The starting design was a 68-residue, three-helix minibinder against an AhpD family alkylhydroperoxidase from Chitinophaga. All structures and binding outcomes here were computed predictions, and none was measured in an assay.

Target sequence: MEPRITFKETRKGYLDGLMKLAQHIATGTISNTLQELIKIRASFINSCAPCIDMHIKDAMQNGETIQRITGLNAWEEAPYYTPAERAVLALTDSLTKHCKASDETYANLQEHFTKEEIADITLLIGVINTFNRINAVFRPTPGLYEPAKNKFEQAV

Starting binder: GRDRIIRIVSRMVNMYFNGEFIGEEVTDEDIEELREFISLMLEDYFDDDDLDELYEVLDAILDVLRNR

In silico complex, binder last:
């Protein structure tokens, strides 16, 4: 399937703001494991094929298991997640599906995370949803992503 | 520290490269634009004592892109 819009066809600087938000998250305390769960779950909800491909590849390179990845489709019943991870998955679902966060959802997050961490988790959910929406319109070809982070790290 | 610089720069270059150039031919001009953007984005985030190491790490990682 041919893409509709490539990033080279956008005005220069199109991704700059999203990169700055991602940099803010990357310099914080939210683990890579948790970040990838958020990204995969939101991408499943939004049916973003290129995002699903990308973030599953990144998660598996970071040591994630197929059981935990596929279990995200039934995370409420699957026994694979910590209470902290479940609190975050609940927020991911609520924000992605409804743009809401109940008092109970927030209270559960407070049991595991600081206000600064909850803010960063919230921001990451917004960022992945934005990428999901961009890709829904641009329709990049799924499957082309090759994770390069480890290759970059080994070069130095 | 150095390990933190390596991880952050690697993540940002990977994200920019896959966001900006996925499925497209990458030119030397593209890599120079990436270098400029990453430099400006990260310079205020690290102390002045770390900046020489930041640029060293960034250029080494960008050489991976130049040689692909």
């Amino acid at each position: 399937m041919e893409p509709r819009i490539t990033f080279k066809e956008t005005r220069k600087g199109y991704l700059d703001g999203l990169m700055k938000l991602a940099q803010h998250i990357a310099t914080g305390t939210i683990s890579n494991t948790l970040q990838e769960l958020i990204k995969i779950r939101a991408s499943f909800i939004n049916s973003c094929a290129p995002c699903i491909d990308m973030h599953i590849k990144d998660a598996m390179q970071n040591g994630e298991t197929i059981q935990r990845i596929t279990g995200l489709n039934a995370w409420e019943e699957a026994p694979y997640y910590t209470p902290a991870e479940r609190a975050v998955l609940a927020l991911t679902d609520s924000l992605t599906k409804h743009c809401k966060a109940s008092d109970e959802t927030y209270a559960n997050l407070q049991e595991h995370f600081t206000k600064e961490e909850i803010a960063d988790i919230t921001l990451l959910i917004g960022v992945i949803n934005t990428f999901n929406r961009i890709n829904a319109v641009f329709r990049p070809t799924p499957g082309l992503y090759e994770p390069a982070k480890n290759k970059f790290e080994q070069a130095v | 520290g150095r390990d933190r610089i390596i991880r952050i720069v690697s993540r940002m270059v990977n994200m920019y490269f896959n966001g900006e150039f996925i499925g497209e031919e990458v030119t030397d001009e593209d890599i120079e634009e990436l270098r400029e953007f990453i430099s400006l984005m990260l310079e205020d985030y690290f102390d002045d004592d770390d900046l020489d190491e930041l640029y060293e790490v960034l250029d080494a990682i960008l050489d991976v892109l130049r040689n692909r």

The binder's first helix ran along the target, touching M19, A22 and F131 and hydrogen bonding to N32, Q35 and Y145. Its second helix lay against target M19, K20 and Q23, and its third against target F152 and V156. Each variant was compared with the parent sequence, meaning the best design so far. Mutated positions always belong to the binder.

## Variant 1

The mutations were E to Q at position 24, which touched target K8, and V to E at position 64, which touched target K151 and F152. The variant underperformed in silico and had no reliable pose. Putting a charge against an aromatic ring may have been costly.

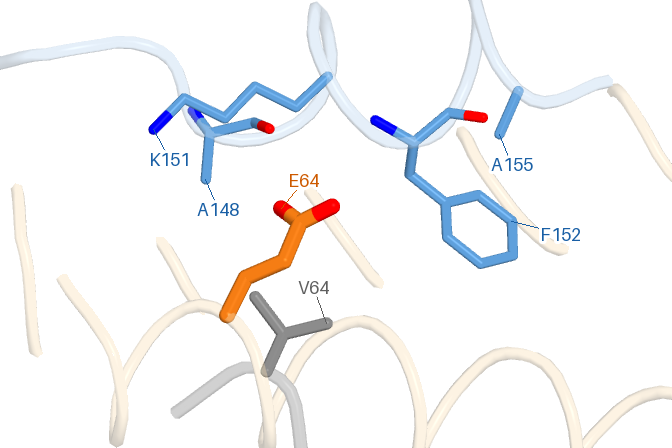
V to E at position 64 near target K151 and F152, with the old side chain gray, the new one orange and target residues blue. The close-ups each come from a single predicted structure, whose polar contacts are dashed; the description keeps to bonds found in a majority of the models.

## Variant 2

R to L at position 7 and M to Q at position 12 came with I to K at position 38. R7 had grazed target N32 and E153, M12 rested on target Q23, and I38 had no stable contact. This set underperformed in silico, with no dependable placement. Two hydrophobic residues turning polar may have disturbed packing.

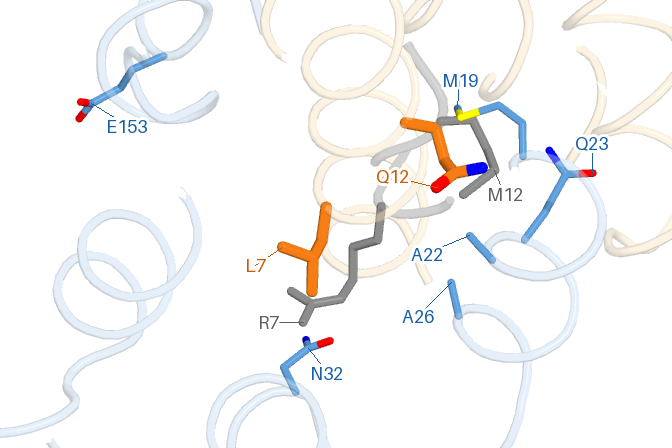
R to L at position 7 and M to Q at position 12, near target Q23, N32 and E153.

## Variant 3

R to M at position 2 and R to K at position 4 replaced residues that brushed target V156 and T27, respectively. L to V at position 42 shortened one touching target Q23. In silico, the result underperformed badly. Its pose was uncertain, though valine's weaker helix preference may have contributed.

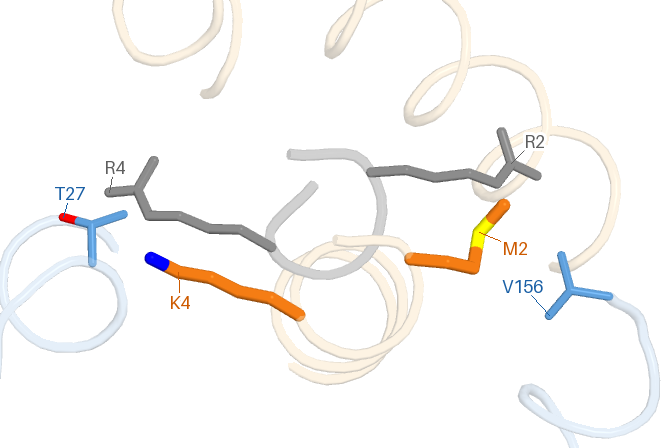
R to M at position 2 and R to K at position 4, near target V156 and T27.

## Variant 4

E to M at position 20 changed a residue that barely reached target F7, K8 and L15. Y to F at position 45 changed one lying against target Q23 and T27. The pair outperformed the parent sequence in silico and was carried forward. M20 packed against all three neighbors, while F45 kept only T27. Methionine plausibly suited that greasy patch better than a charge did.

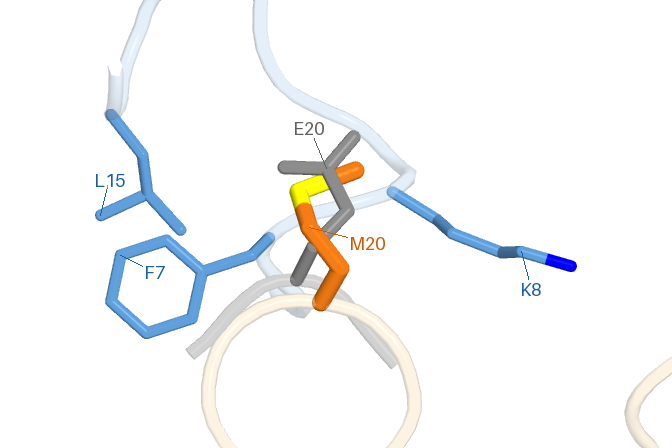
E to M at position 20, beside target F7, K8 and L15.

## Variant 5

This variant combined N to G at position 14, F to H at position 45 and L to P at position 65. N14 had hydrogen bonded to target Y145 and the A148 backbone, F45 touched target T27, and L65 touched target F152. It underperformed heavily in silico, leaving no trustworthy pose. Glycine and proline both tend to destabilize helices, and glycine could not supply those side-chain bonds.

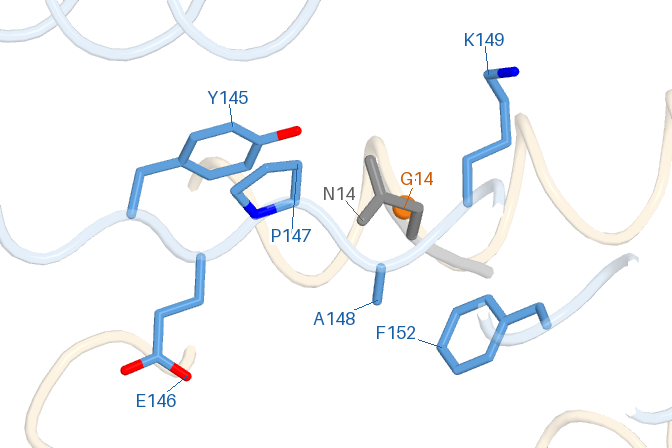
N to G at position 14, overlaid on the earlier pose near target Y145 and A148.

## Variant 6

G to P at position 23 altered a loop residue grazing target L144, and M to K at position 41 altered one against target M19 and Q23. The variant fell far short in silico, and its placement was unresolved. Either a stiffened loop or a charge beside target M19 could have been responsible.

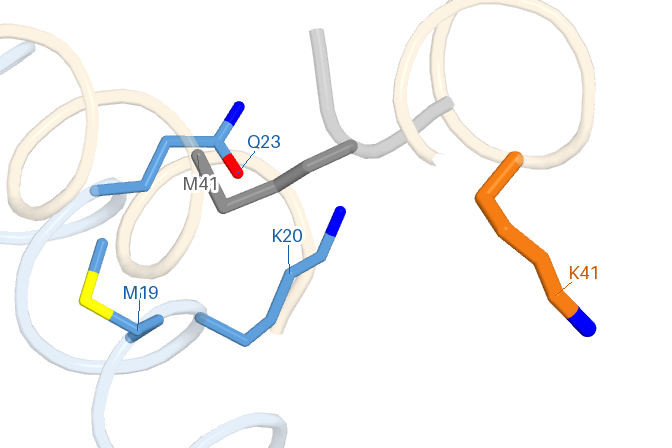
M to K at position 41, overlaid on the earlier pose near target M19, K20 and Q23.

## Variant 7

The mutations were F to Y at position 17, N to S at position 18 and G to I at position 19. F17 had no lasting contact, N18 touched target Y145, and G19 skimmed target F7 and L15. Together they outperformed the parent sequence by a wide margin in silico and replaced it. Y17 still made no steady contact and S18 kept Y145, while I19 packed against target F7, L15 and F131. Filling that hydrophobic space was the likeliest benefit, though it was never tested alone.

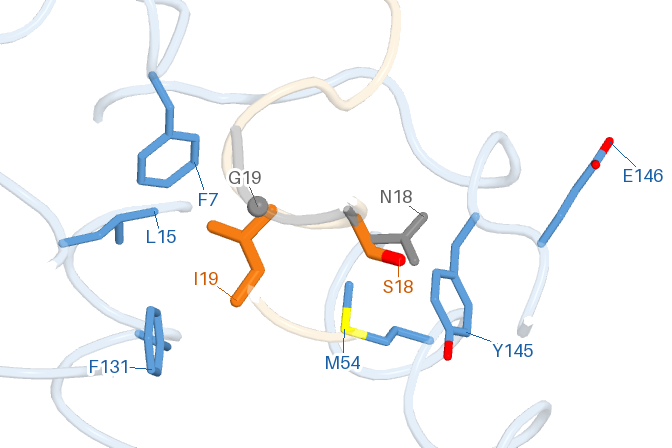
G to I at position 19 and N to S at position 18, near target F7, L15, F131 and Y145.

## Variant 8

I to F at position 6 enlarged a residue touching target E153 and V156, while V to A at position 13 shrank one on target F152. Large underperformance followed in silico. F6 met target F152, A155 and V156, but A13 lost contact, and binder I8 left target T27. The altered sizes may have unseated the first helix.

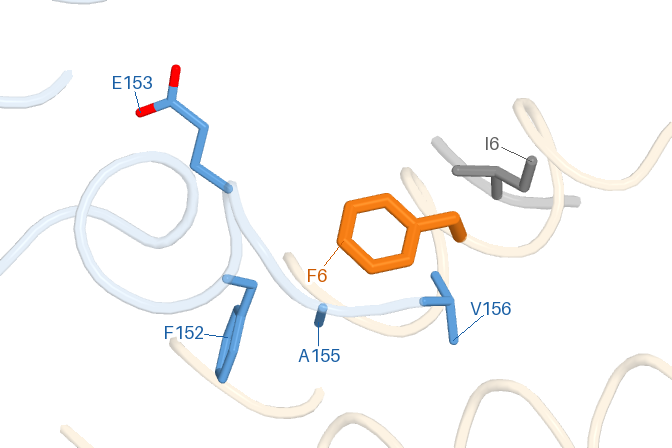
I to F at position 6, near target F152, E153, A155 and V156.

## Variant 9

I to E at position 22 replaced a loop residue against target L144 and Y145. I to V at position 61 trimmed one against target F152 and V156. The combination underperformed in silico. E22 formed a salt bridge with target K151 but sat near the like-charged target E146, and V61 lost V156. The bridge apparently did not repay the lost packing.

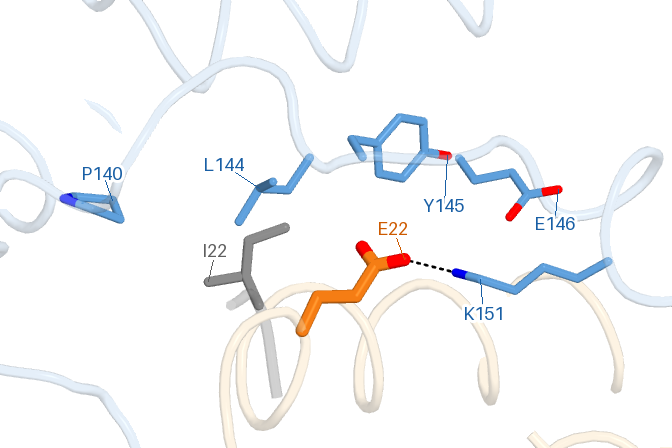
I to E at position 22, near target L144, Y145, E146 and K151.

## Variant 10

M to L at position 41 was paired with D to E at position 44. M41 had spanned target M19, K20 and Q23, whereas D44 had no steady partner. In silico, the pair underperformed. E44 formed a salt bridge with target K20, but L41 retained only K20, suggesting that leucine fitted less well.

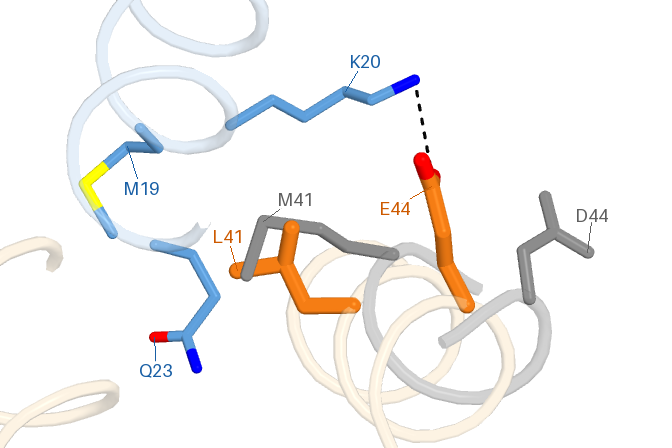
M to L at position 41 and D to E at position 44, near target M19, K20 and Q23.

## Variant 11

I to E at position 22, M to L at position 41 and I to V at position 61 came together, changing residues that touched target Y145, M19 and V156, respectively. This too underperformed in silico. L41 kept all of methionine's partners here, so the likelier cost was packing lost by E22 and V61.

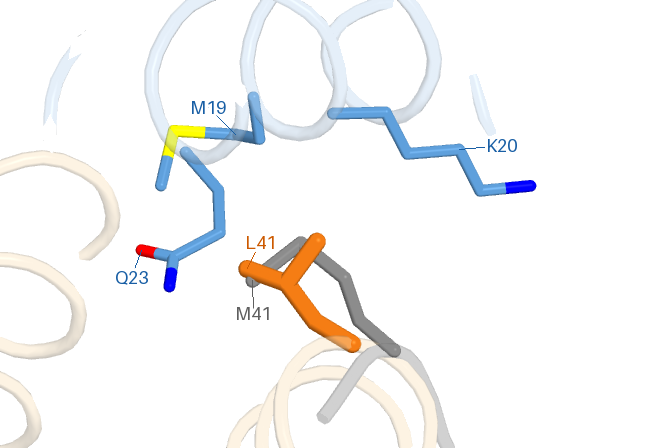
M to L at position 41, beside target M19, K20 and Q23.

## Variant 12

R to E at position 4 reversed a charge that brushed target T27, and F to M at position 37 removed a ring lying on target D16 and M19. The variant underperformed sharply in silico. E4 had no stable contact, M37 kept only M19, and binder R11 lost its bond to target Q35. The broad ring may have helped seat the binder.

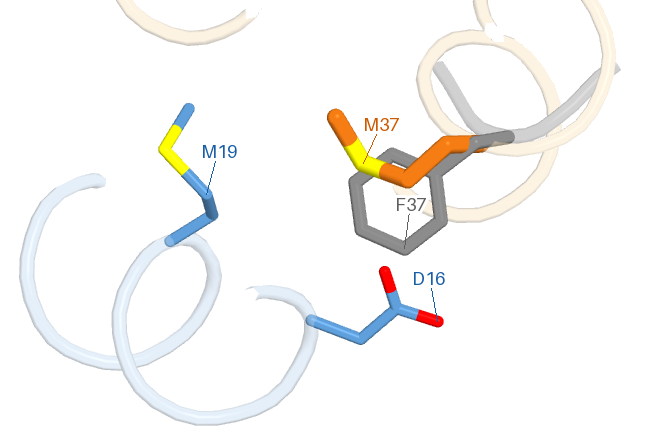
F to M at position 37, near target D16 and M19.

## Variant 13

I to E at position 22, the residue on target L144 and Y145, returned with D to E at position 48, which had no regular partner. The result was underperformance in silico. E22 again traded packing for a bridge to target K151. Since E48 gained no contact, position 22 was the likelier cause.

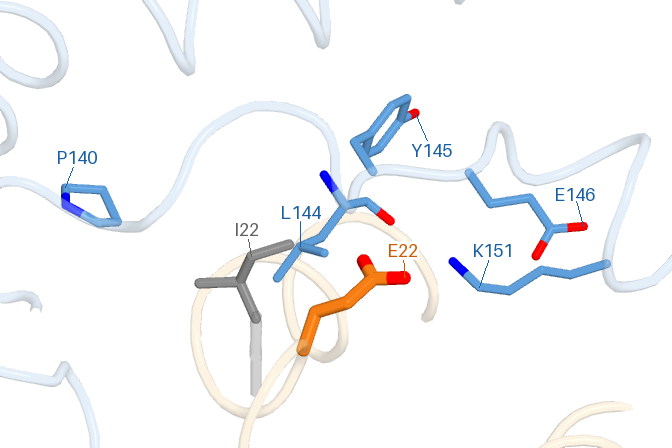
I to E at position 22, near target L144, Y145 and K151.

## Variant 14

Here I to E at position 22, again from against target L144 and Y145, accompanied D to E at the unpartnered position 44. The variant roughly matched the parent sequence in silico and was not kept. E22 held target L144 while bridging to target K151, and E44 bridged to target K20, possibly offsetting the loss of Y145.

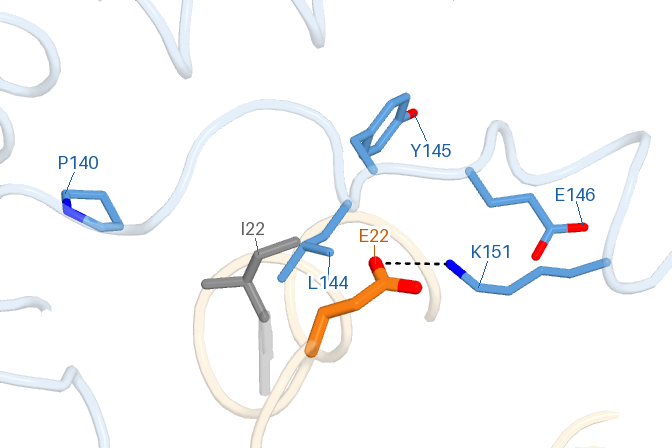
I to E at position 22, beside target L144, E146 and K151.

## Variant 15

L to D at position 40, which had no steady contact, joined I to E at position 22 and D to E at position 44. In silico performance was again about level, so the parent sequence stayed. Both D40 and E44 formed salt bridges with target K20, and a second acid for one lysine seemed to add little.

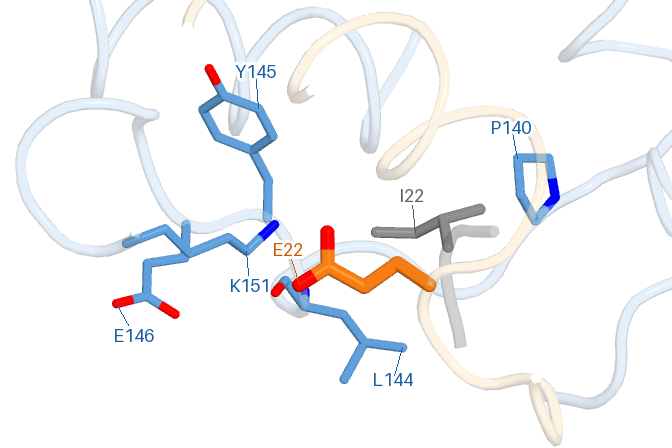
I to E at position 22, with target L144 and K151 nearby.

## Variant 16

S to D at position 10 changed a residue touching target E153, and M to I at position 41 changed the one spanning target M19, K20 and Q23. These underperformed severely in silico. D10 hydrogen bonded to the target backbone but sat near the negative E153, while I41 kept only K20. Repulsion and lost packing probably outweighed the new bonds.

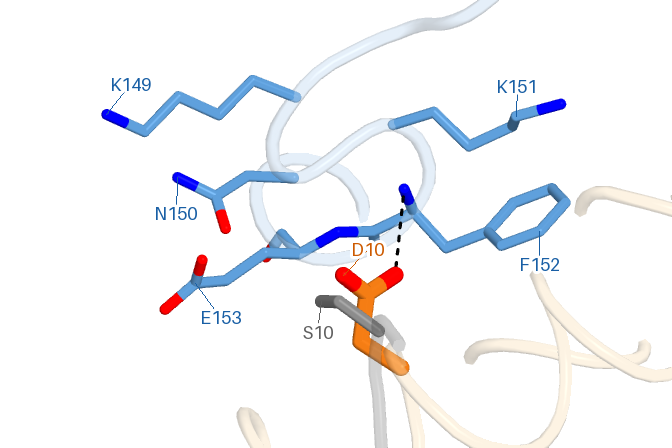
S to D at position 10, beside target F152 and E153.

## Variant 17

R to H at position 4, which grazed target T27, came with N to D at position 14, which bonded to target Y145 and A148. The variant underperformed in silico. H4 made no steady contact. D14 kept both bonds but lay near another aspartate, D58, so repulsion was a possible cause.

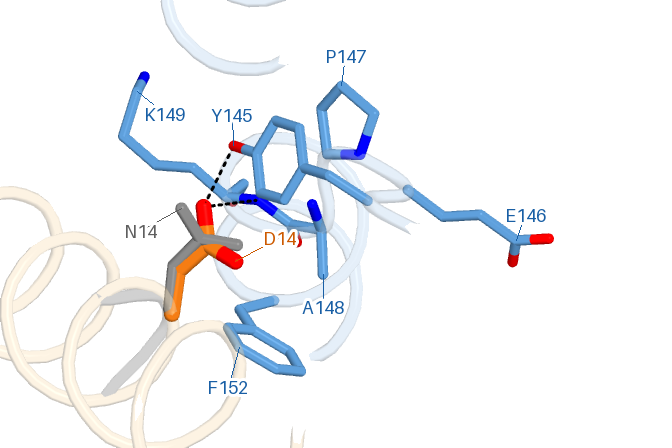
N to D at position 14, near target Y145, A148 and F152.

## Variant 18

The mutations were R to K at position 4, I to Y at position 19 and F to T at position 45. R4 had brushed target T27, F45 rested on it, and I19 met target F7, L15 and F131. The trio underperformed in silico. K4 changed little, Y19 additionally reached target M54, and T45 swapped T27 for a hydrogen bond to target Q23. Tyrosine may have been too bulky or polar, or the ring at position 45 may have been missed.

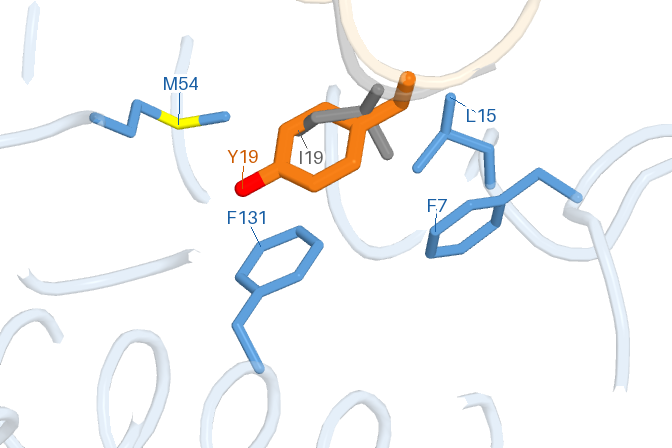
I to Y at position 19, among target F7, L15, M54 and F131.

## What the predictions favored

Variant 7 was the overall best, carrying Y17, S18, I19, M20 and F45. It far outperformed the starting design in silico, with a confidently predicted interface.

Final binder: GRDRIIRIVSRMVNMYYSIMFIGEEVTDEDIEELREFISLMLEDFFDDDDLDELYEVLDAILDVLRNR

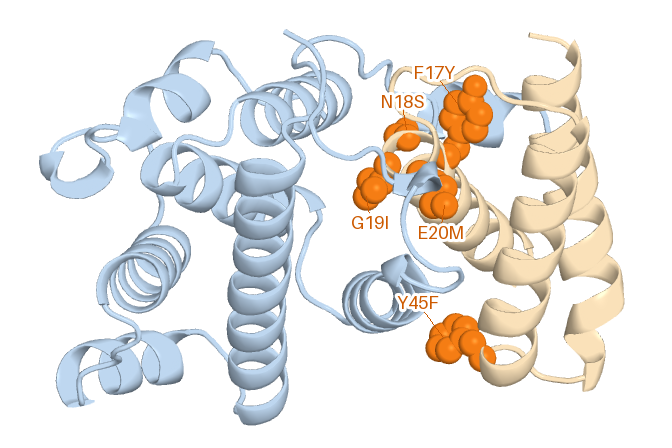
The final complex, with the target pale blue, the binder pale orange and side chains that differ from the start as orange spheres.

The predictions favored hydrophobic coverage of target F7, L15 and F131 by binder I19 and M20. They also favored keeping binder M15, F37 and M41 around target M19, a ring at position 45 against target T27, and aliphatic residues at positions 6, 13, 61, 64 and 65 around target F152 and V156. Binder I22 suited target L144 and Y145, while R11 and a neutral N14 supplied hydrogen bonds.

Mutations always came in groups, so these preferences remained inferences. The patterns to avoid were shrinking or charging the packing residues, putting glycine or proline into helices, and placing an acid beside target E153. Variants that added salt bridges to target K20 or K151 at best broke even in predicted binding.